The target is small ribosomal subunit protein bS6 from Alphaproteobacteria: MSKYESVYIARQDFSTAQVEALNEKLNETLVGLGATVAKTEYWGLRSLTYRVKKNRKGHYTLFQIDADKDAIAEYERQMRFNEDVLRQMTVKVDAFEEEQSAILRNRDERGSRGPRRSGPRQ

The starting binder is a nanobody, numbered sequentially along its chain: QLQLVESGGGLVQAGGSLRLSCTASGSSDAMGWFRQGPGKEREFVASIFLKKGTTYYADSVKGRFTISRDNAKNTLYLQMNSLKSEDTAVYYCAAYKKTGTRYSERHWGKGTRVTVSS

Modelled complex:
């Protein structure tokens, strides 16, 4: 078993609820391949560097995965053929970052519009 | 704490069959089998999602092994057919609990030994 961080990008036209459903399905796929998902972190709807399948934005999600290499290889294969996934990148890491990712940290814990994030700014 | 007890291991000739059982002390959302051969790391064998009934298999066992569940007995099975010497391992039952959208909690049994002789 090794540790991996995987970022994937879902179609722009998904709602947050549809992204949550896709994340649940992907978690099931990973568990079915013998993996464990230690963290799922939604990064929001963000601009792409260039268009992917006529999308200018996409929903970014991080997974922190404990798996063997065969499980990761099959997961990546399935992601390539998933029409709801614009892109994914999975890298092996030595350890998971336990703190909330810097992309989500918000040092202002009050008065912000929309959902609030807590934790120190990086 | 969820407890898992495996049984049904033993010595069997190559080409033979064996059925493993795993009885769970409580509920879970998915269950599976892993194995650890001599000098190897623990590897995935098969899994089943208990509500949907969806199953997954490692390529090395597809067509030979069948995972199933008896919900009334809270018991997981692994039917192993056409056994090969490379199937020799300690077989571990695993159970998974869902937290939100993630299967983050995994529990292990103590294992049952399977030896496949030539």

Every structure here, and every verdict on whether a mutation strengthens, weakens or preserves binding, is computed rather than measured.

Q: True or false: mutating the binder's Phe49 to Asp and Tyr56 to Pro would outperform the starting design.

A: False, it is predicted to underperform. Phe49 lies against the target's helix at Glu28, Val31 and Gly32, and Tyr56 also rests on Gly32. The variant cannot be placed reliably on the target. Aspartate may repel Glu28 and proline may distort the binder's backbone, but this trial cannot separate the effects.

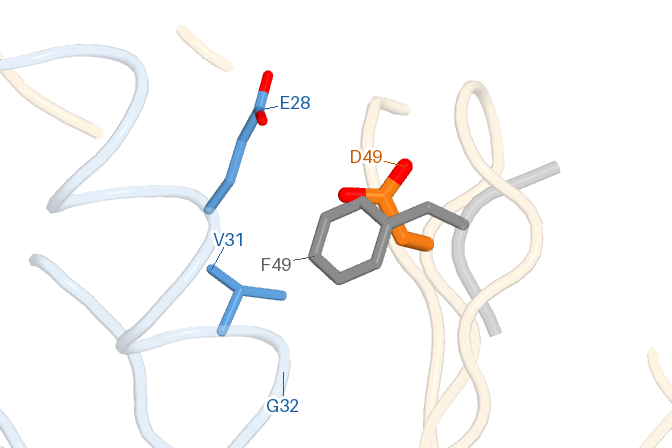
Phe49 to Asp, with the old side chain gray, the new one orange, and target residues Glu28, Val31 and Gly32 blue. The close-ups each come from a single predicted structure, whose polar contacts are dashed; only those that persist from model to model count as bonds in the text.

Q: Does mutating the binder's Arg102 to Leu and Ser104 to Thr hurt or help?

A: It helps predicted binding greatly, and both mutations are carried forward. Arg102 hydrogen-bonds to the backbone of target Ala38 and touches Thr40, whereas leucine settles against the target's helix at Glu24 and Asn27, plausibly covering the carbon portions of these polar side chains. Binder position 104 only grazes the target's strand, before and after. The gain belongs to the pair, and comes although binder Lys98 loses its salt bridge to target Glu24.

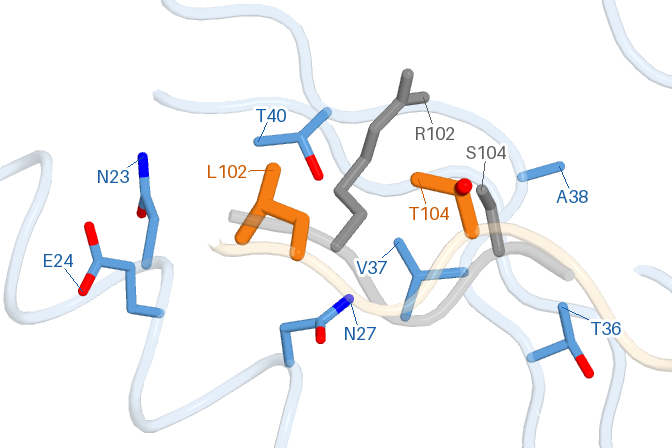
Arg102 to Leu and Ser104 to Thr, with target Glu24, Asn27, Val37, Ala38 and Thr40.

Q: Where does a binder with Tyr56 to Leu land relative to the best design so far?

A: Far below it in predicted binding. Tyrosine rests on target Gly32, which leucine hardly reaches. Glycine leaves the helix backbone exposed, and a short, branched side chain may cover it poorly. The binder's Glu41 and Phe44 also lose hydrogen bonds to target Met1 and Asp68, respectively.

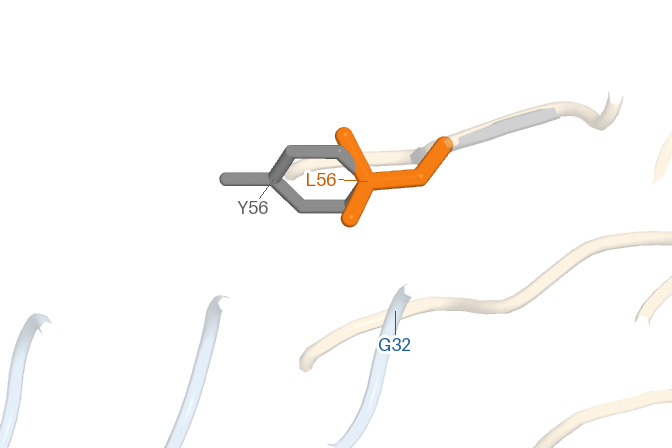
Tyr56 to Leu beside target Gly32, with the old binder laid onto the new pose.

Q: Would mutating the binder's Phe49 to Lys and Arg106 to Thr improve our hit?

A: No, a large setback is predicted. Phe49 offers the target's helix a nonpolar face, while Arg106 hydrogen-bonds to target Thr36 and the Gly34 backbone and forms a salt bridge with Asp66. No dependable pose emerges for the variant, and either loss could be responsible.

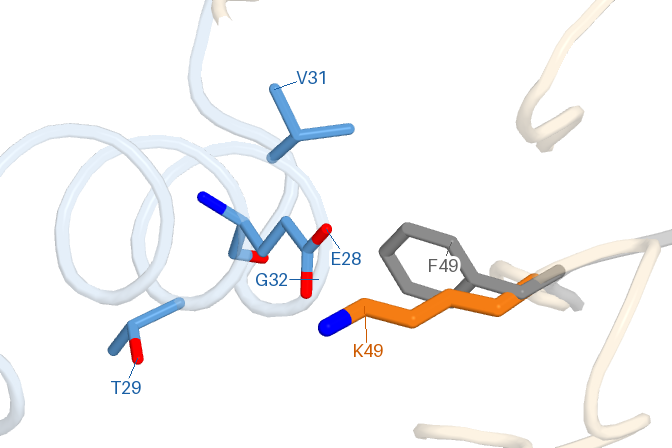
Phe49 to Lys, with target Glu28, Thr29, Val31 and Gly32.

Q: Does mutating the binder's Asp29 to Tyr and Tyr103 to Val leave binding intact?

A: Yes, and predicted binding improves, so both mutations stay. Asp29 has no lasting contact, but tyrosine reaches target Glu28 with a hydrogen bond, and removing a negative charge near that glutamate may also help. Val103 preserves the old backbone hydrogen bond to target Asn27 and the contact with Val31, suggesting that the large ring is dispensable there. Neither mutation can claim the gain alone.

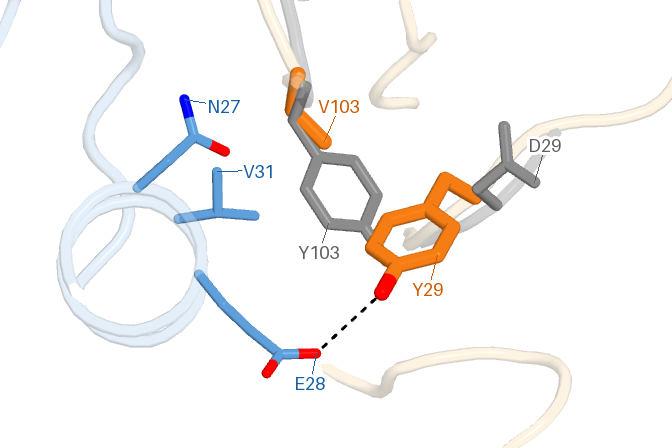
Tyr103 to Val and Asp29 to Tyr, with target Asn27, Glu28 and Val31.

Q: Give me a call on the binder's Lys52 to Asn with Arg106 to Thr: keep, cut or indifferent?

A: Cut; computed binding worsens sharply. Lys52 and Arg106 form salt bridges with target Glu28 and Asp66, respectively, which neutral replacements cannot do. Asn52 finds no stable partner, Thr106 hydrogen-bonds to target Thr36, and the binder shifts. These acidic sites seem to favor long, positive side chains.

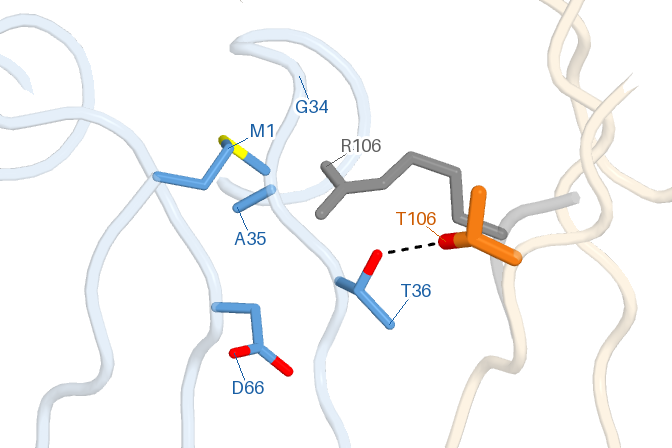
Arg106 to Thr, with target Gly34, Thr36 and Asp66.

Q: True or false: a binder with Lys52 to Arg and Arg106 to Gly would outperform the best design so far.

A: False, it is expected to bind far worse, and its placement is uncertain. Position 52 keeps its positive charge, but glycine removes the side chain that reaches target Gly34, Thr36 and Asp66. Suspicion falls on the loss of Arg106, though the pairing prevents proof.

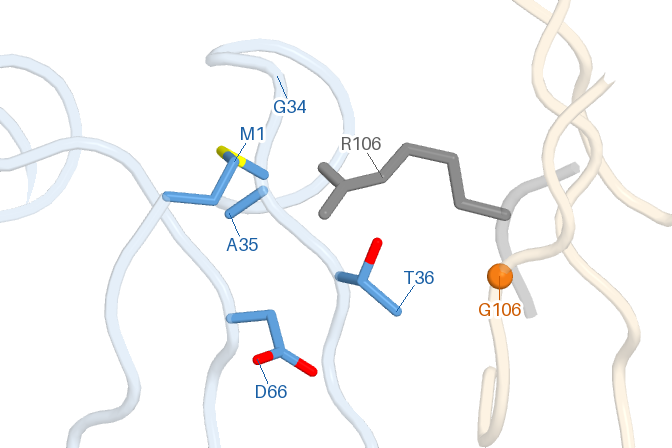
Arg106 to Gly, with target Gly34, Thr36 and Asp66.

Q: Say whether mutating the binder's Ser47 to Phe and Tyr56 to Phe hurts or helps.

A: It hurts predicted binding badly. Ser47 hydrogen-bonds to the backbone of target Gly32; phenylalanine gives up that bond and lies against Val31 and Gly32. The binder's Phe49 loses those same partners, which suggests crowding. Phe56 still touches Gly32, and any cost of its missing hydroxyl is unresolved.

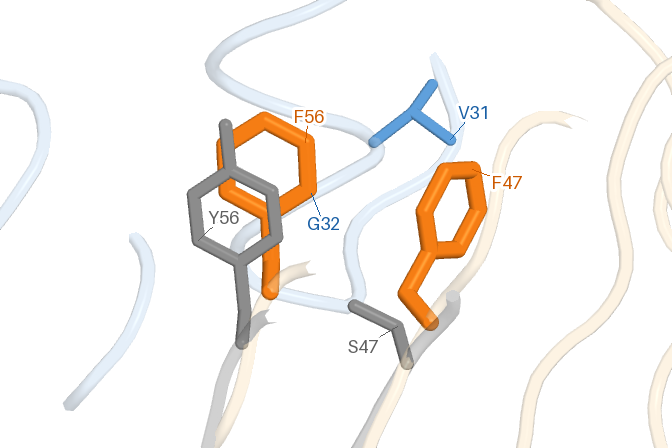
Ser47 to Phe and Tyr56 to Phe, with target Val31 and Gly32.

Q: Where does a binder with Tyr29 to Phe and Tyr56 to Lys land against the best design so far?

A: On par in predicted binding, and neither mutation is adopted. Phe29 trades the hydrogen bond to target Glu28 for nonpolar contact with Val31. Lys56 keeps contact with target Gly32 and adds Leu33, so its long carbon chain may stand in for the ring here.

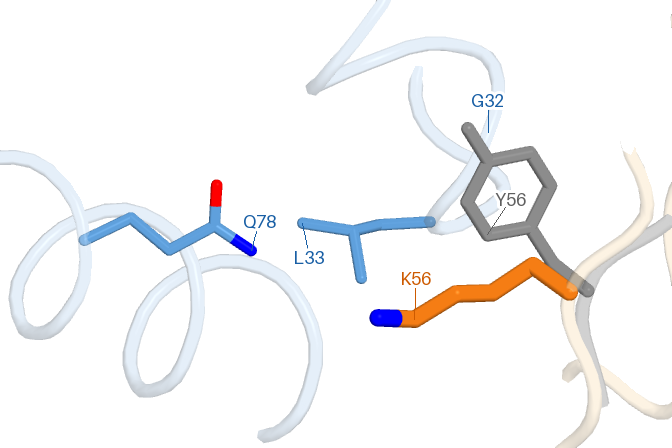
Tyr56 to Lys, with target Gly32, Leu33 and Gln78.

Q: Would switching to a binder with Lys52 to Ser and Val103 to Phe be an improvement?

A: No, modelled binding falls steeply. Serine cannot maintain the salt bridge to target Glu28. Phe103, despite its size, loses valine's backbone hydrogen bond to target Asn27 and its contact with Val31, merely brushing Asn27 and Val37. Lost charge and awkward bulk are both plausible causes.

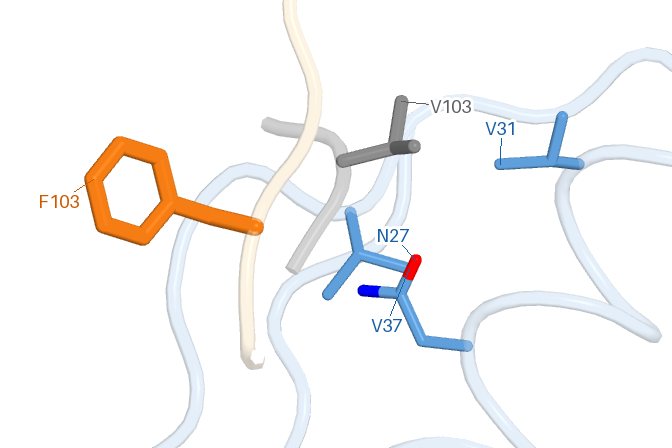
Val103 to Phe, with target Asn27, Val31 and Val37.

Q: Does mutating the binder's Phe49 to Ile leave binding intact?

A: Yes, and it improves predicted binding, so Ile49 is carried forward. Phenylalanine spans target Glu28, Val31 and Gly32, while isoleucine touches only Glu28. Its neighbors fill in: binder Tyr29 now lies against Glu28 and Val31, and binder Ser47 against Gly32. A smaller side chain that stays nonpolar may let them sit closer to the helix.

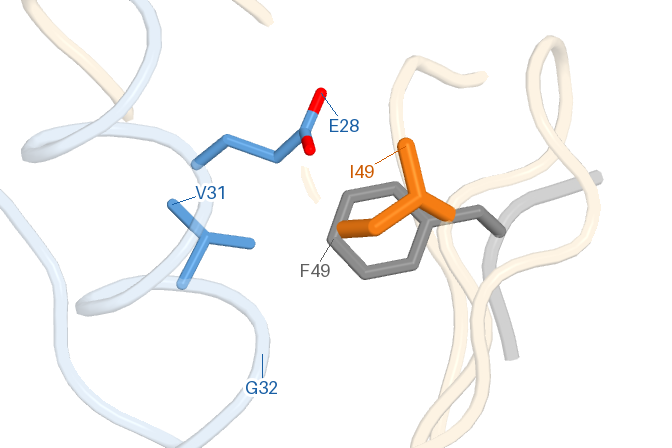
Phe49 to Ile, with target Glu28, Val31 and Gly32.

Q: What is your call on the binder's Tyr56 to His: keep, cut or indifferent?

A: Cut; predicted binding worsens. In the best design so far, Tyr56 covers target Gly32 and Leu33, but histidine reaches only Gly32. As with leucine, the shorter side chain seems to cover too little of the helix's end.

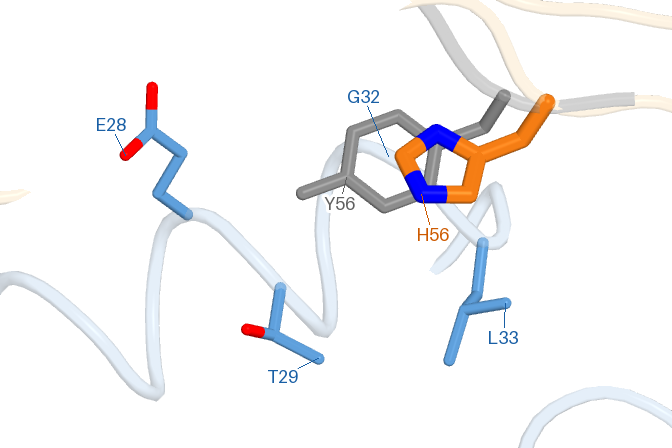
Tyr56 to His, with target Glu28, Thr29, Gly32 and Leu33.

Q: True or false: a binder with Tyr29 to His and Tyr96 to Arg would beat the best design so far.

A: False, it is predicted to fall far short. His29 gains a hydrogen bond to target Glu28 but lets go of Val31. Arg96 keeps tyrosine's contact with target Val31 and bonds to the Ala35 backbone, but leaves Thr36. The new hydrogen bonds apparently fail to repay the lost packing.

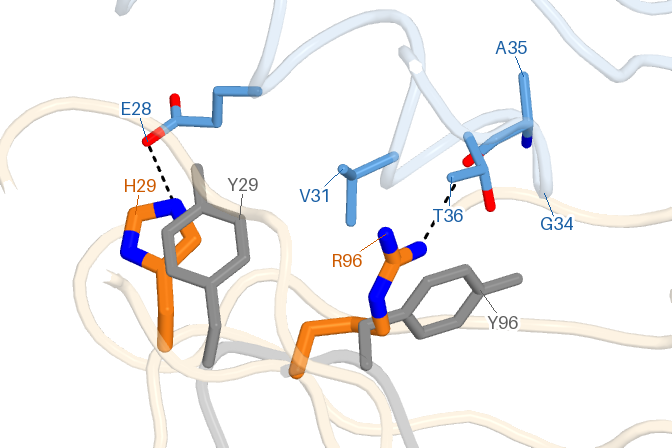
Tyr96 to Arg and Tyr29 to His, with target Glu28, Val31, Ala35 and Thr36.

Q: Does mutating the binder's Glu105 to Tyr hurt or help?

A: Neither; computed binding is about the same, and Glu105 stays. Both side chains only skim target Thr36, which probably explains why such different chemistry matters so little.

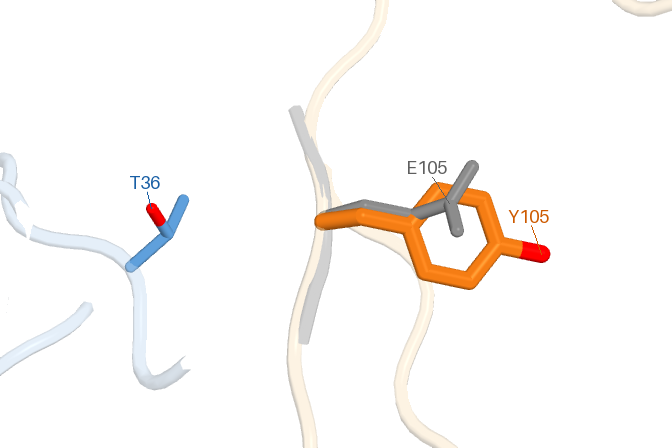
Glu105 to Tyr, with target Thr36.

Q: Where does a binder with Tyr29 to Phe and Tyr56 to Arg land relative to the best design so far?

A: Far below it, by prediction. Phe29 retains tyrosine's contacts with target Glu28 and Val31. Arg56 bonds to the backbone of target Leu33 but leaves Gly32, and the binder's Ser47, Ile49 and Lys52 lose packing against the helix. Lysine keeps the Gly32 contact in the earlier tie, which may be the difference, although that design also has Phe49.

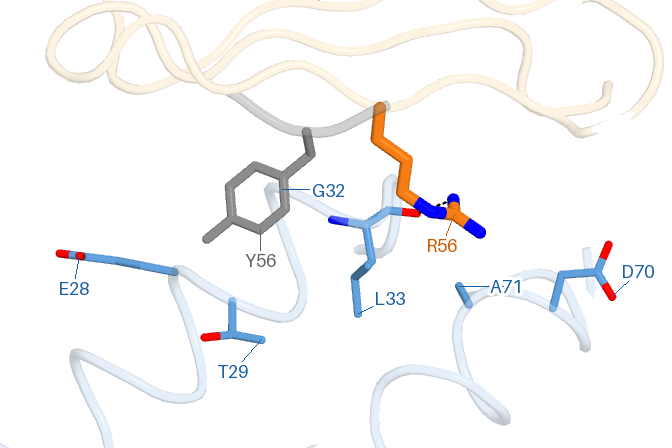
Tyr56 to Arg, with target Glu28, Gly32, Leu33 and Asp70.

Q: Would mutating the binder's Tyr96 to Thr and Thr104 to Trp improve our hit?

A: No, it is a predicted setback. By now Thr104 touches target Val31 and hydrogen-bonds to the Val37 backbone through both its own backbone and its hydroxyl. Trp104 pairs with the backbone of target Thr40 instead, and the binder shifts, perhaps to accommodate the ring. Thr96 also gives up tyrosine's contacts with target Val31 and Thr36.

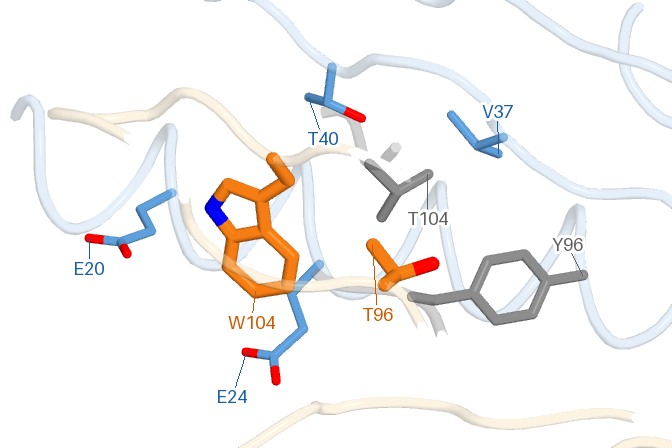
Thr104 to Trp and Tyr96 to Thr near target Val37 and Thr40, with the old binder laid onto the new pose.

Q: Does mutating the binder's Ser28 to Ala leave binding intact?

A: No, it impairs predicted binding. Neither residue touches the target consistently, so the contacts do not explain this result.

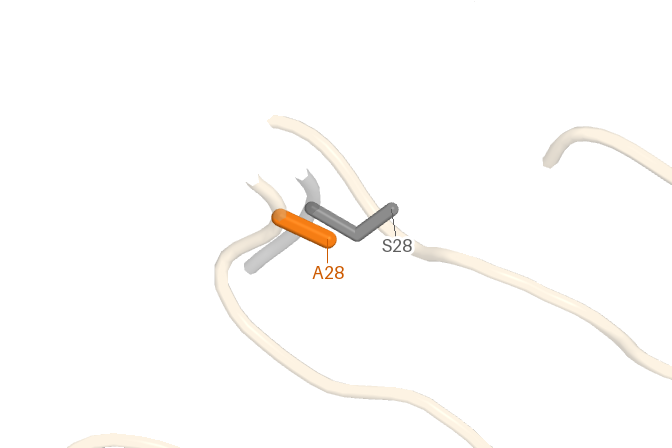
Ser28 to Ala, with no target residue close enough to be drawn.

Q: Give me a call on the binder's Ala30 to Asp with Thr104 to Phe: keep, cut or indifferent?

A: Cut; binding is expected to be much weaker. Ala30 grazes target Val31, while aspartate has no regular partner. Phe104 abandons threonine's bonds to target Val37 for backbone pairing and contact with Thr40, and the binder sits differently. This echoes tryptophan and suggests that large rings fit poorly here, though each comes with another mutation.

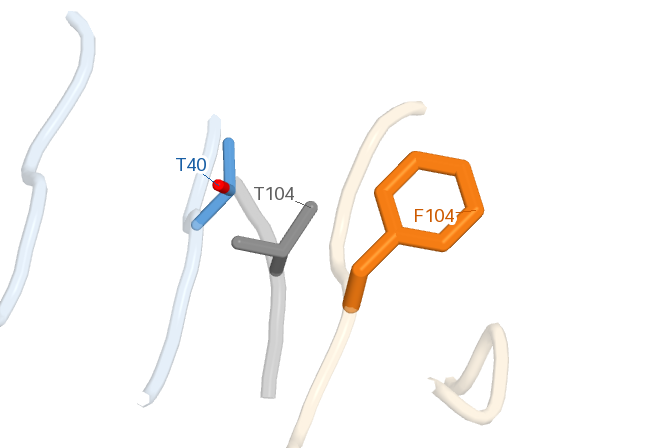
Thr104 to Phe near target Thr40, with the old binder laid onto the new pose.

Q: True or false: a binder with Leu102 to His and Thr104 to Gln would outperform the best design so far.

A: False, a tie is predicted, and neither mutation is adopted. His102 keeps leucine's contacts and adds hydrogen bonds to target Glu20, Glu24 and Asn27. Gln104 preserves the bonds to target Val37 and also bonds to Asn27. The extra bonds may gain little because they replace bonds to water.

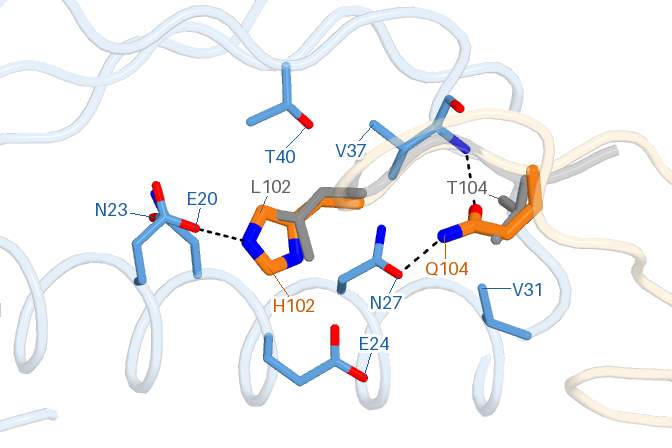
Leu102 to His and Thr104 to Gln, with target Glu20, Glu24, Asn27, Val37 and Thr40.

The best design overall carries Asp29 to Tyr, Phe49 to Ile, Arg102 to Leu, Tyr103 to Val and Ser104 to Thr. It has a confidently modelled interface and is predicted to bind far better than the start: QLQLVESGGGLVQAGGSLRLSCTASGSSYAMGWFRQGPGKEREFVASIILKKGTTYYADSVKGRFTISRDNAKNTLYLQMNSLKSEDTAVYYCAAYKKTGTLVTERHWGKGTRVTVSS

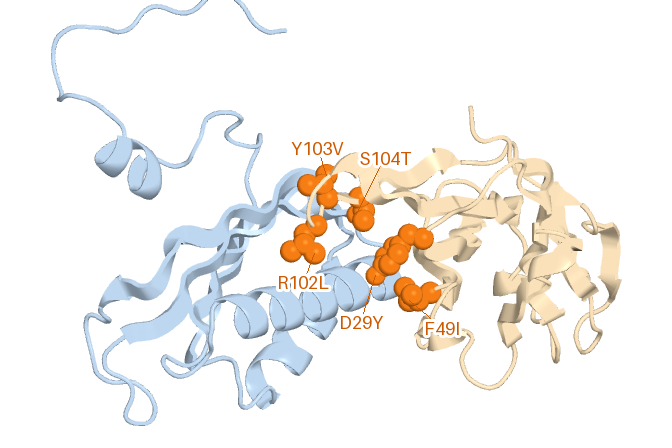
The final complex, with the target pale blue, the binder pale orange, and side chains that differ from the start as orange spheres.

What does this target want from a binder? The predictions favor close coverage of its helix around Glu28, Val31, Gly32 and Leu33. On the binder, that means aromatic rings at 29 and 96, a compact nonpolar residue such as isoleucine at 49, a small hydrogen-bonding serine at 47, and tyrosine at 56, where lysine is tolerated in one pairing. The binder's Phe34 and Phe44, never varied, extend this coverage over target Gly34.

Toward the target's strand, the predictions favor binder Leu102 spanning from the helix to target Thr40, a modest valine at 103, and a polar residue at 104 that bonds to the target's Val37 backbone. Histidine at 102 with glutamine at 104 serves about as well. They also favor retaining the binder's Lys52, opposite target Glu28, and Arg106, at target Gly34 and Thr36, though that evidence comes from paired mutations.

The predictions disfavor leucine or histidine at binder position 56 and alanine at 28. Less certainly, because these come in pairs, they disfavor charge at 49, arginine at 56 or 96, and large rings at 47, 103 or 104. Added hydrogen bonds do not reliably improve predicted binding, especially when packing is lost to make them.